Q: The target is an ImmA/IrrE family metallo-endopeptidase from Leucobacter: MKRLIEYAATIGVTYELSDDLSPHHPGSYSDSRRHIKILDGMTDTKTVCAFAHELGHATLAHRNSLFDWINDRQERAADEWAAAFLIDLDEYGLAESKYGLRTDWIAQELGVLERLVTAFERSLHRFGDCVYINPRMGAGQYAARIPIAV

The starting design is a 63-residue minibinder: QLSLEEFQRKFDEGLEELEKRGRKGLPALKAESERAMAEYDGEEAVEIFLRYDEEMQAILAAQ

Structure prediction before any mutation:
């Protein structure tokens, strides 16, 4: 939470806890106001993940679109941003080695919502001279590392 | 398949129609816009569509 608050300040984004949201829509971001609202009274994990998600919208300068496919694209990008901010790759690798394909257990280990573990896995790609693909069996490593021809 | 000029012209015409009709014309314009997106295969299609979306919203906000 502290890291997220500090980051918000560096990009000029304000936030508040609010009663006028719902569990189905626990956060909102207004780019015109540079302001985030988060549903009050959630668990720490839900609050941190909702705030990181809205900071993803702020960082990417997202605005509501008239088109559902654009809004869906923005939601995925915000989750990927939040996952990249909150999840350390080495800690993910250790958790994946313990629990394999059990994303719910990985999420509990990392202290994040399962949705962000899924988003983190979607965002895995080139790391150095290798490409990571989804774990096949969760036997303590990423799916596979494939050296990229140079 | 549409050329880049035809694709852009469809959006320009859509913006003019939106100014005239406001929100009453929006459902038809959204459907036409998505058909135009499907008929254009240029690599810049997404960027052009995002700009079109922003311009549509600016028109509606001014009304």
């Amino acid at each position: 939470m502290k890291r997220l608050i500090e980051y918000a300040a560096t990009i000029g984004v304000t936030y508040e806890l609010s009663d006028d949201l719902s569990p189905h829509h626990p956060g909102s971001y207004s780019d015109s106001r540079r302001h985030i609202k988060i549903l009050d009274g959630m668990t720490d994990t839900k609050t941190v993940c909702a705030f990181a998600h809205e900071l993803g919208h702020a960082t990417l300068a997202h605005r509501n679109s008239l088109f559902d496919w654009i809004n869906d694209r923005q939601e995925r990008a915000a989750d990927e941003w939040a996952a990249a901010f909150l999840i350390d790759l080495d800690e993910y690798g250790l958790a994946e080695s313990k629990y394999g394909l059990r994303t719910d257990w990985i999420a509990q280990e990392l202290g994040v919502l399962e949705r962000l573990v899924t988003a983190f896995e979607r965002s895995l790609h080139r790391f150095g001279d290798c490409v990571y693909i989804n774990p096949r069996m969760g036997a303590g490593q990423y799916a596979a590392r494939i050296p990229i021809a140079v | 398949q549409l050329s880049l000029e035809e694709f852009q012209r469809k959006f320009d015409e859509g913006l003019e129609e939106l100014e005239k009709r406001g929100r009453k014309g929006l459902p038809a314009l959204k459907a036409e816009s998505e058909r135009a997106m499907a008929e254009y295969d240029g690599e810049e299609a997404v960027e052009i569509f995002l700009r079109y979306d922003e311009e549509m919203q600016a028109i509606l906000a001014a009304q």

Where do they meet?

A: At a target loop carrying Arg63, Asn64, Ser65, Leu66 and Phe67, and the helical residues Trp69, Ile70, Arg73 and Arg76. Every residue named with a lower number belongs to the binder, which faces this site with helices 2 and 3. All structures and outcomes here are computed predictions, not laboratory measurements. Each trial alters the template, meaning the best design so far.

Q: The first trial makes L26F and E34V in helix 2, where Leu26 rests on the target's Leu66 and Glu34 on its Phe67. Is that affinity-enhancing, affinity-reducing or neutral?

A: Predicted to be affinity-reducing. No reliable binding pose emerges, so there are no new contacts to show which swap is responsible.

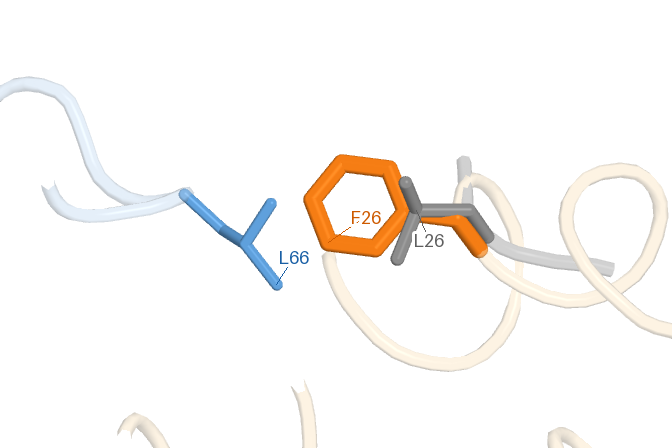
L26F beside target Leu66, overlaid on the template's pose, with the old side chain gray, the new one orange and the target blue. In every panel, a dashed line is a polar contact in that particular model; a bond that most other predictions lack is treated as absent in the text.

Q: Next come K30F, M37Q and E54D. Lys30 hydrogen-bonds to the Leu66 backbone and touches Phe67, Met37 lies on Trp69, and Glu54 in helix 3 has no steady partner. Keep, cut or indifferent?

A: Keep; predicted binding improves, and this becomes the template. Phe30 covers Leu66 and Phe67, Gln37 stays on Trp69, and Asp54 forms a salt bridge with Arg63. Elsewhere, Phe11 reaches Phe67 and Ser33 hydrogen-bonds to Trp69, while Asp53 leaves Ile70 and Leu60 leaves Leu66. Both the ring against the hydrophobic loop and the new charge pair plausibly help, but their effects cannot be separated.

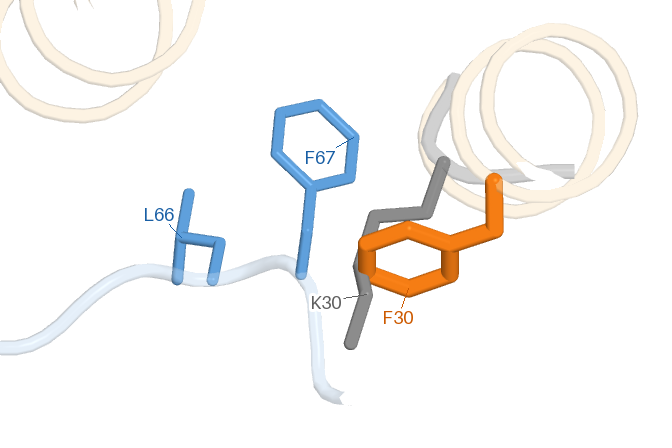
K30F with target Leu66 and Phe67.

Q: Phe11 in helix 1 touches Phe67, and Phe49 in helix 3 meets Phe67, Trp69 and Ile70. After F11W and F49Y, does the binder bind more or less avidly?

A: Far less avidly, the prediction suggests, with no dependable pose. Both swaps enlarge an aromatic side chain and add a polar group, which a snug hydrophobic patch may not accommodate.

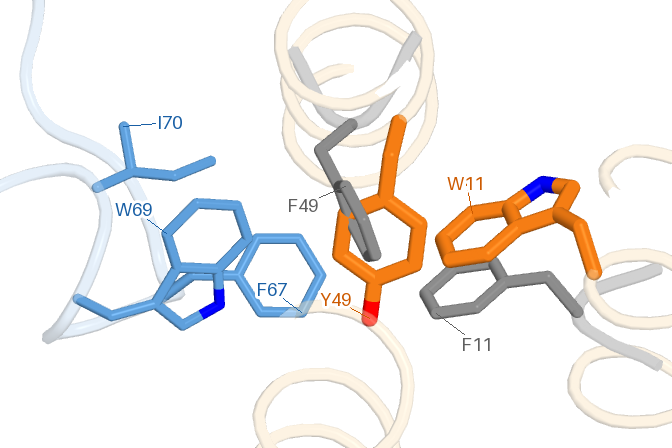
F49Y and F11W, overlaid on the template's pose, with target Phe67, Trp69 and Ile70.

Q: Leu29 in helix 2 only grazes Phe67. How would you classify L29F?

A: Strongly affinity-reducing, as modelled. The binder has no convincing placement on the target. Since leucine offers so little direct contact, the ring may instead disturb packing among the binder's own helices.

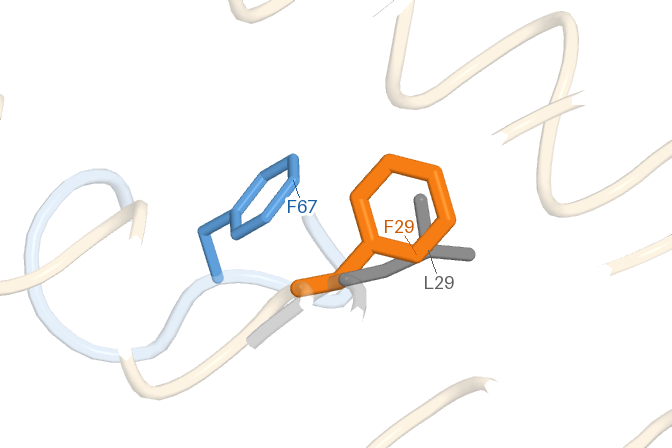
L29F beside target Phe67.

Q: What is your call on F11W with S33Q? Both old residues touch Phe67, and Ser33 in helix 2 also hydrogen-bonds to Trp69.

A: Indifferent; computed binding is about flat, so the template stays. Trp11 only brushes Phe67, Gln33 lies against Phe67 and Trp69 without the hydrogen bond, and Leu60 regains Leu66. Gains and losses may cancel. Tryptophan being tolerated here casts suspicion on F49Y in the earlier pair.

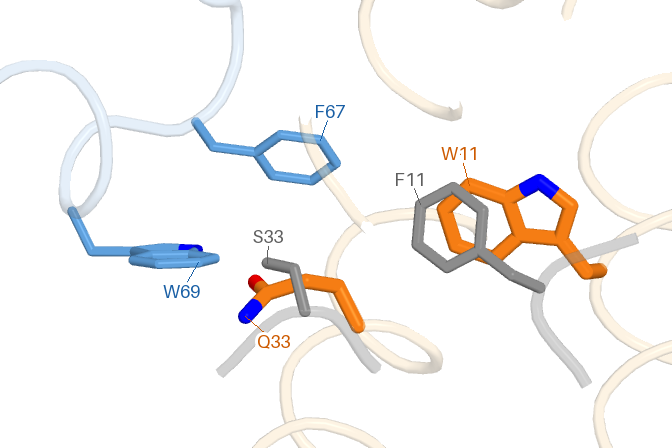
S33Q and F11W with target Phe67 and Trp69.

Q: Leu29 skims Phe67, while Leu50 in helix 3 sits on Ile70 and hydrogen-bonds to Arg63 through its backbone. Is binding more or less avid after L29M and L50Y?

A: Much less avid, by prediction, and the pose is uncertain. Tyrosine may be too bulky beside Ile70, or position 29 may need leucine's shape.

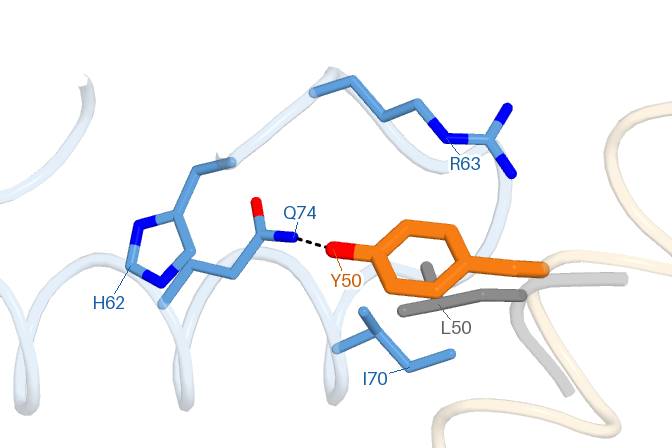
L50Y with target Arg63, Ile70 and Gln74.

Q: Phe11 contacts Phe67, Gln37 contacts Trp69, and Asp41, in a binder loop, forms a salt bridge with Arg73. Classify the variant with F11V, Q37Y and D41W.

A: Expected to be sharply affinity-reducing, with no clear docking arrangement. It removes a ring from Phe67, adds bulk near Trp69 and takes a negative charge away from Arg73. Any of these could be costly.

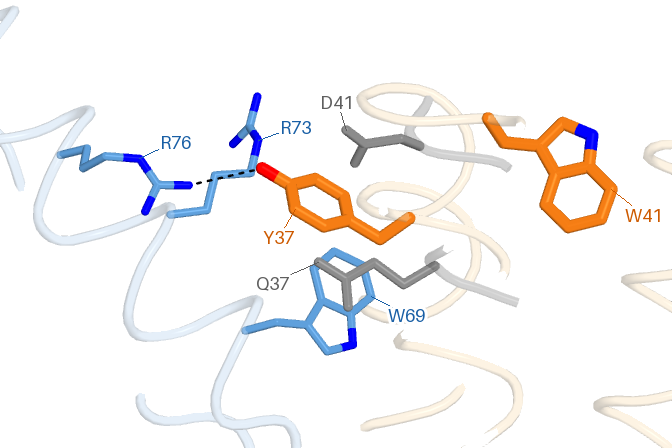
Q37Y and D41W with target Trp69, Arg73 and Arg76.

Q: Keep or cut D41E with D53H? Asp41 pairs with Arg73. Asp53 in helix 3 lies against Ser65 and Phe67, hydrogen-bonding to Ser65 and the Leu66 backbone.

A: Cut; modelled binding worsens greatly, and no trustworthy pose remains. D41E preserves the charge, so D53H is the likelier culprit, though it is not isolated. A compact carboxylate can accept hydrogen bonds from a hydroxyl and a backbone amide at once, which histidine would struggle to copy.

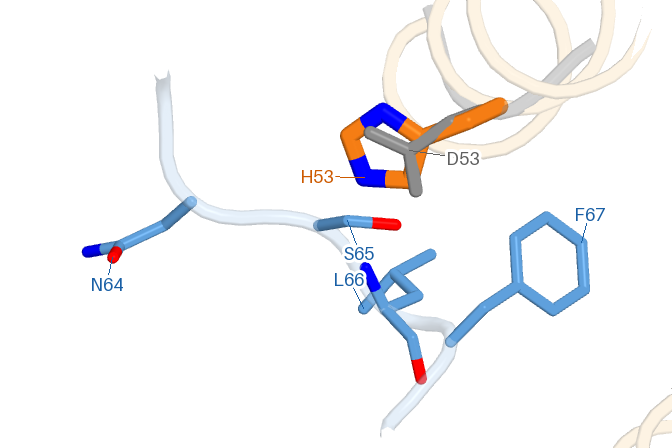
D53H, overlaid on the template's pose, with target Asn64, Ser65, Leu66 and Phe67.

Q: Met56 in helix 3 nestles against Leu66 and Phe67. Does M56Y make the binder hold more or less avidly?

A: Far less avidly, it seems from the prediction, which cannot place the binder with confidence. Methionine can bend around the two loop side chains, whereas a rigid ring probably cannot.

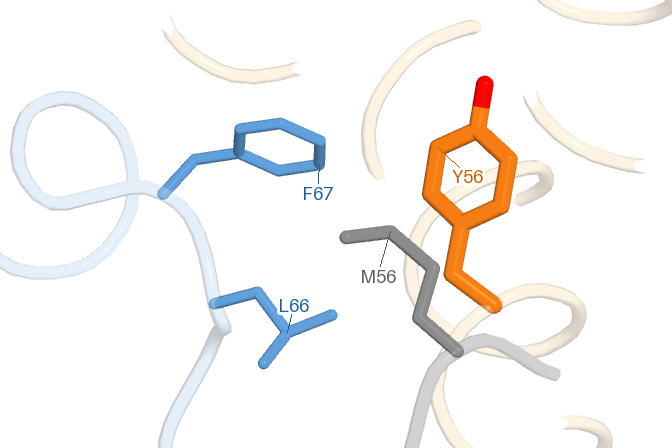
M56Y with target Leu66 and Phe67.

Q: At the start of helix 3, Gly42 makes no lasting contact and Glu43 scarcely reaches Arg73. How do G42E and E43D classify?

A: As affinity-enhancing in the prediction, and both enter the template. Glu42 lies on Trp69 and forms salt bridges with Arg73 and Arg76, while Asp43 pairs with Arg73. Well-placed acids appear to complement this positively charged stretch of target helix, though neither swap can take sole credit.

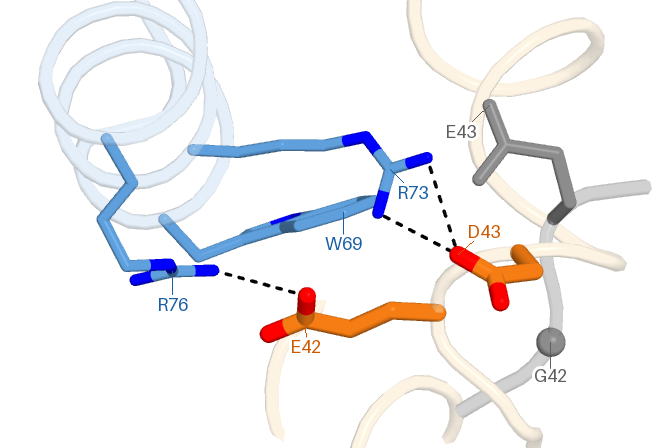
G42E and E43D with target Trp69, Arg73 and Arg76, the old binder overlaid on the new pose.

Q: Met56 still touches Leu66 and Phe67. Give me a call on M56F.

A: Cut; predicted binding falls steeply. Phe56 retains Phe67 but loses Leu66, although Phe49 picks up Ile70. With tyrosine and phenylalanine both disfavored, the trouble is probably the ring itself rather than tyrosine's hydroxyl.

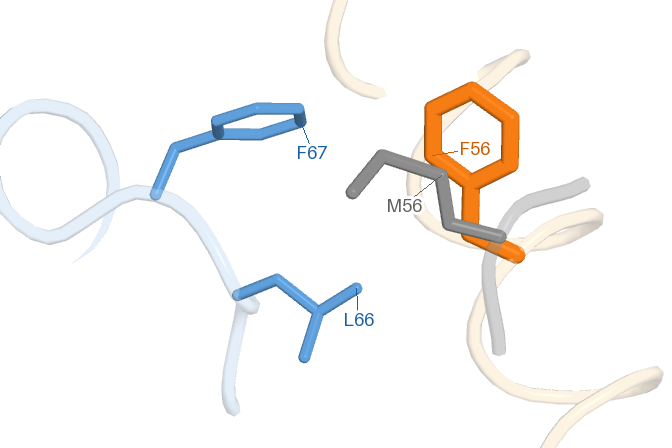
M56F with target Leu66 and Phe67.

Q: In this template, Phe49 sits against Phe67 and Trp69. Is binding more or less avid with F49Y alone?

A: Far less avid, as computed, with no settled pose. The only addition is a hydroxyl, which likely crowds its neighbors or becomes buried without a hydrogen-bond partner. This swap could also account for the earlier loss alongside F11W.

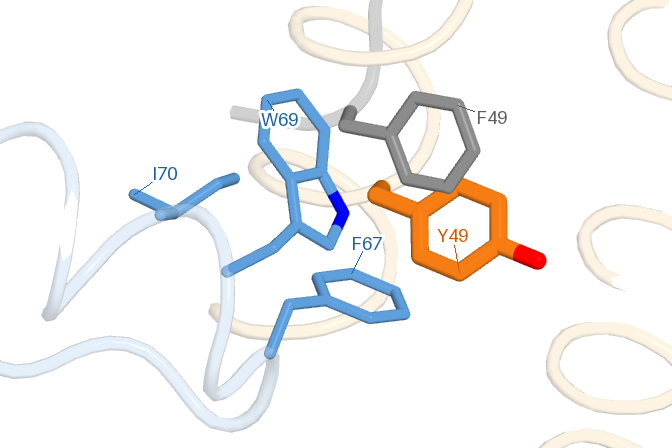
F49Y, overlaid on the template's pose, with target Phe67, Trp69 and Ile70.

Q: Glu42 touches Trp69 and bridges Arg73 and Arg76, and Asp43 also pairs with Arg73. Are E42V and D43M together enhancing, reducing or neutral?

A: Heavily reducing for predicted affinity, and the binder's placement becomes unreliable. Neither hydrophobic replacement can form a salt bridge, which fits the idea that the arginines favor acidic partners.

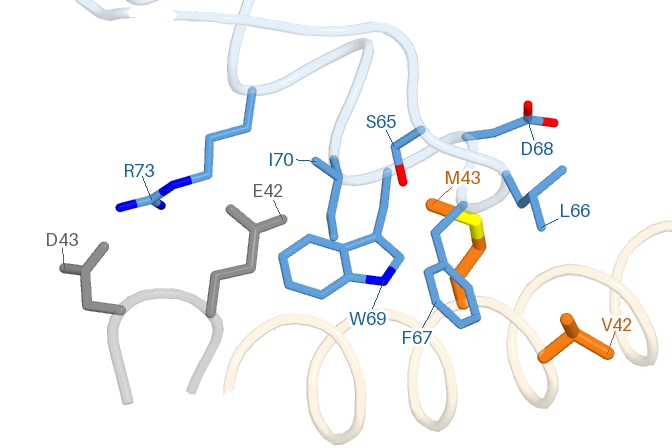
E42V and D43M, overlaid on the template's pose, with target residues including Trp69, Ile70 and Arg73.

Q: Ser33 currently touches Phe67, Glu42 engages Trp69, Arg73 and Arg76, and Asp54 pairs with Arg63. Keep or cut S33A, E42G and D54A?

A: Cut; binding is expected to worsen. Ala33 still meets Phe67, but Gly42 hardly reaches Arg73 and Ala54 has no stable contact. Losing salt bridges at both ends of the site is the likeliest explanation.

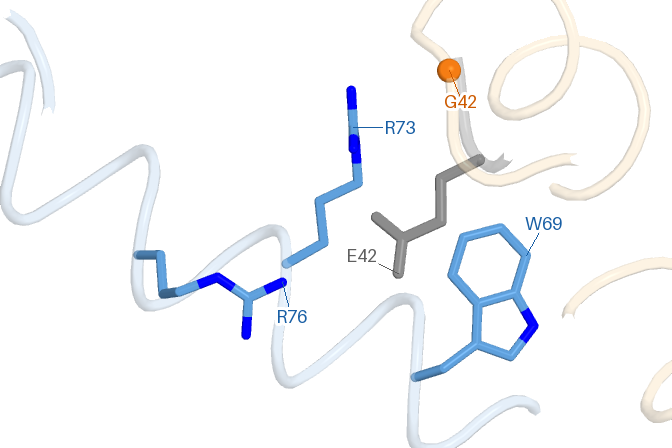
E42G with target Trp69, Arg73 and Arg76.

Q: Phe30 covers Leu66 and Phe67, Glu42 meets Trp69, Arg73 and Arg76, and Asp43 meets Arg73. After F30K, E42S and D43E, is binding more or less avid?

A: Much less avid, according to the prediction. Lys30 merely brushes the target's Leu66, Phe67 and Asp68, and Ser42 finds no steady partner. Glu43 keeps the Arg73 salt bridge and Asp41 gains one, but these apparently cannot make up for the lost ring and the contacts of Glu42.

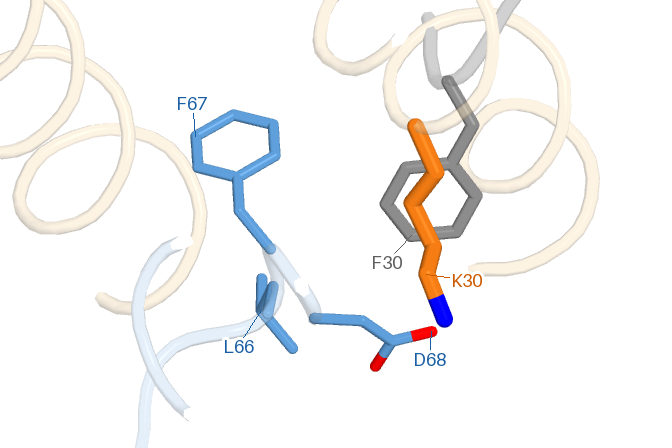
F30K with target Leu66, Phe67 and Asp68.

Q: Asp43 pairs with Arg73, Ala45 in helix 3 grazes Trp69, and Asp53 touches Phe67 while hydrogen-bonding to Ser65 and the Leu66 backbone. Classify D43E, A45L and D53F.

A: Predicted to be severely affinity-reducing, without a credible pose. A phenylalanine side chain cannot make Asp53's hydrogen bonds, a plausible cause, although the other swaps may contribute.

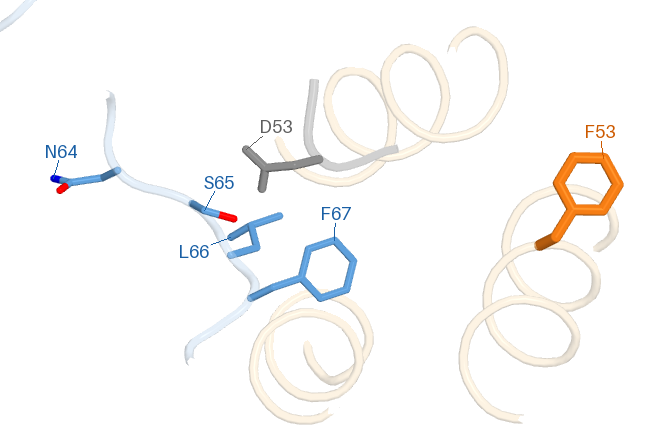
D53F, overlaid on the template's pose, with target Asn64, Ser65, Leu66 and Phe67.

Q: Ala45 has just that glancing contact with Trp69. What is your call on A45V?

A: Keep; modelled binding improves, and the swap joins the template. Val45 now rests against Trp69. Its two extra methyl groups probably fill a small gap beside the indole ring.

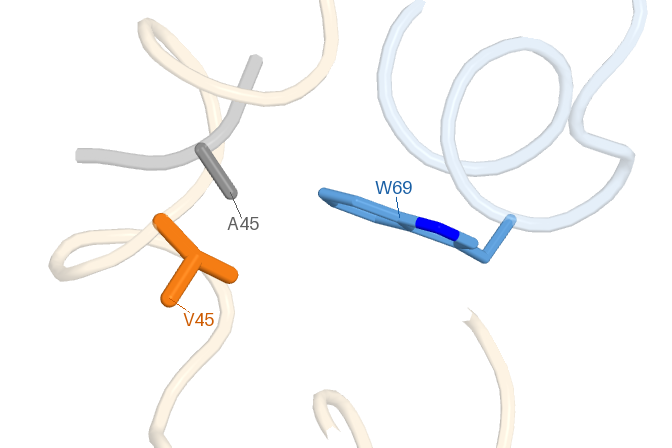
A45V beside target Trp69.

Q: Which design comes out best overall?

A: The one carrying K30F, M37Q, G42E, E43D, A45V and E54D. It has a confidently modelled interface and is predicted to bind far better than the start: QLSLEEFQRKFDEGLEELEKRGRKGLPALFAESERAQAEYDEDEVVEIFLRYDDEMQAILAAQ

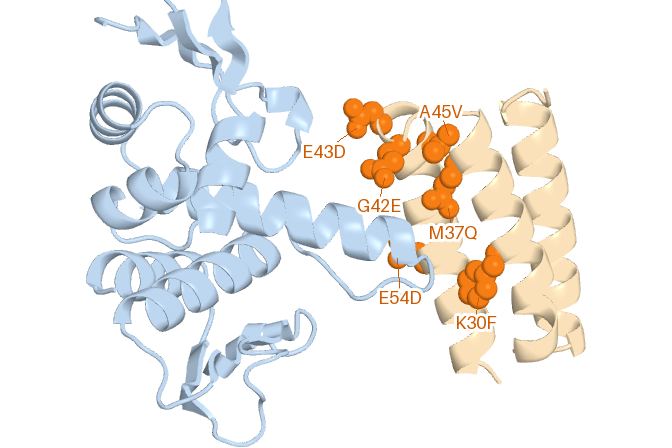
The whole final complex, with the target pale blue, the binder pale orange and side chains that differ from the start as orange spheres.

Q: What does this target want from a binder?

A: The predictions favor a closely fitted hydrophobic center: Phe30 and flexible Met56 against the target's Leu66 and Phe67, Phe11 on Phe67, and Phe49 spanning Phe67 and Trp69. Compact Val45 and Val46 join Gln37 around Trp69, and Leu50 covers Ile70.

Around that center they favor hydrogen bonds, with Asp53 to Ser65 and the Leu66 backbone, Gln57 to the Asn64 backbone, and the seemingly more replaceable Ser33 to Trp69. Acids suit the edges, with Glu42 facing Arg73 and Arg76, Asp43 facing Arg73, and Asp54 facing Arg63.

The clearest things to avoid, each shown by single swaps, are tyrosine at 49, an aromatic ring at 56 and phenylalanine at 29. Combined swaps also argue against replacing Asp53 or stripping away the acids that meet the target's arginines.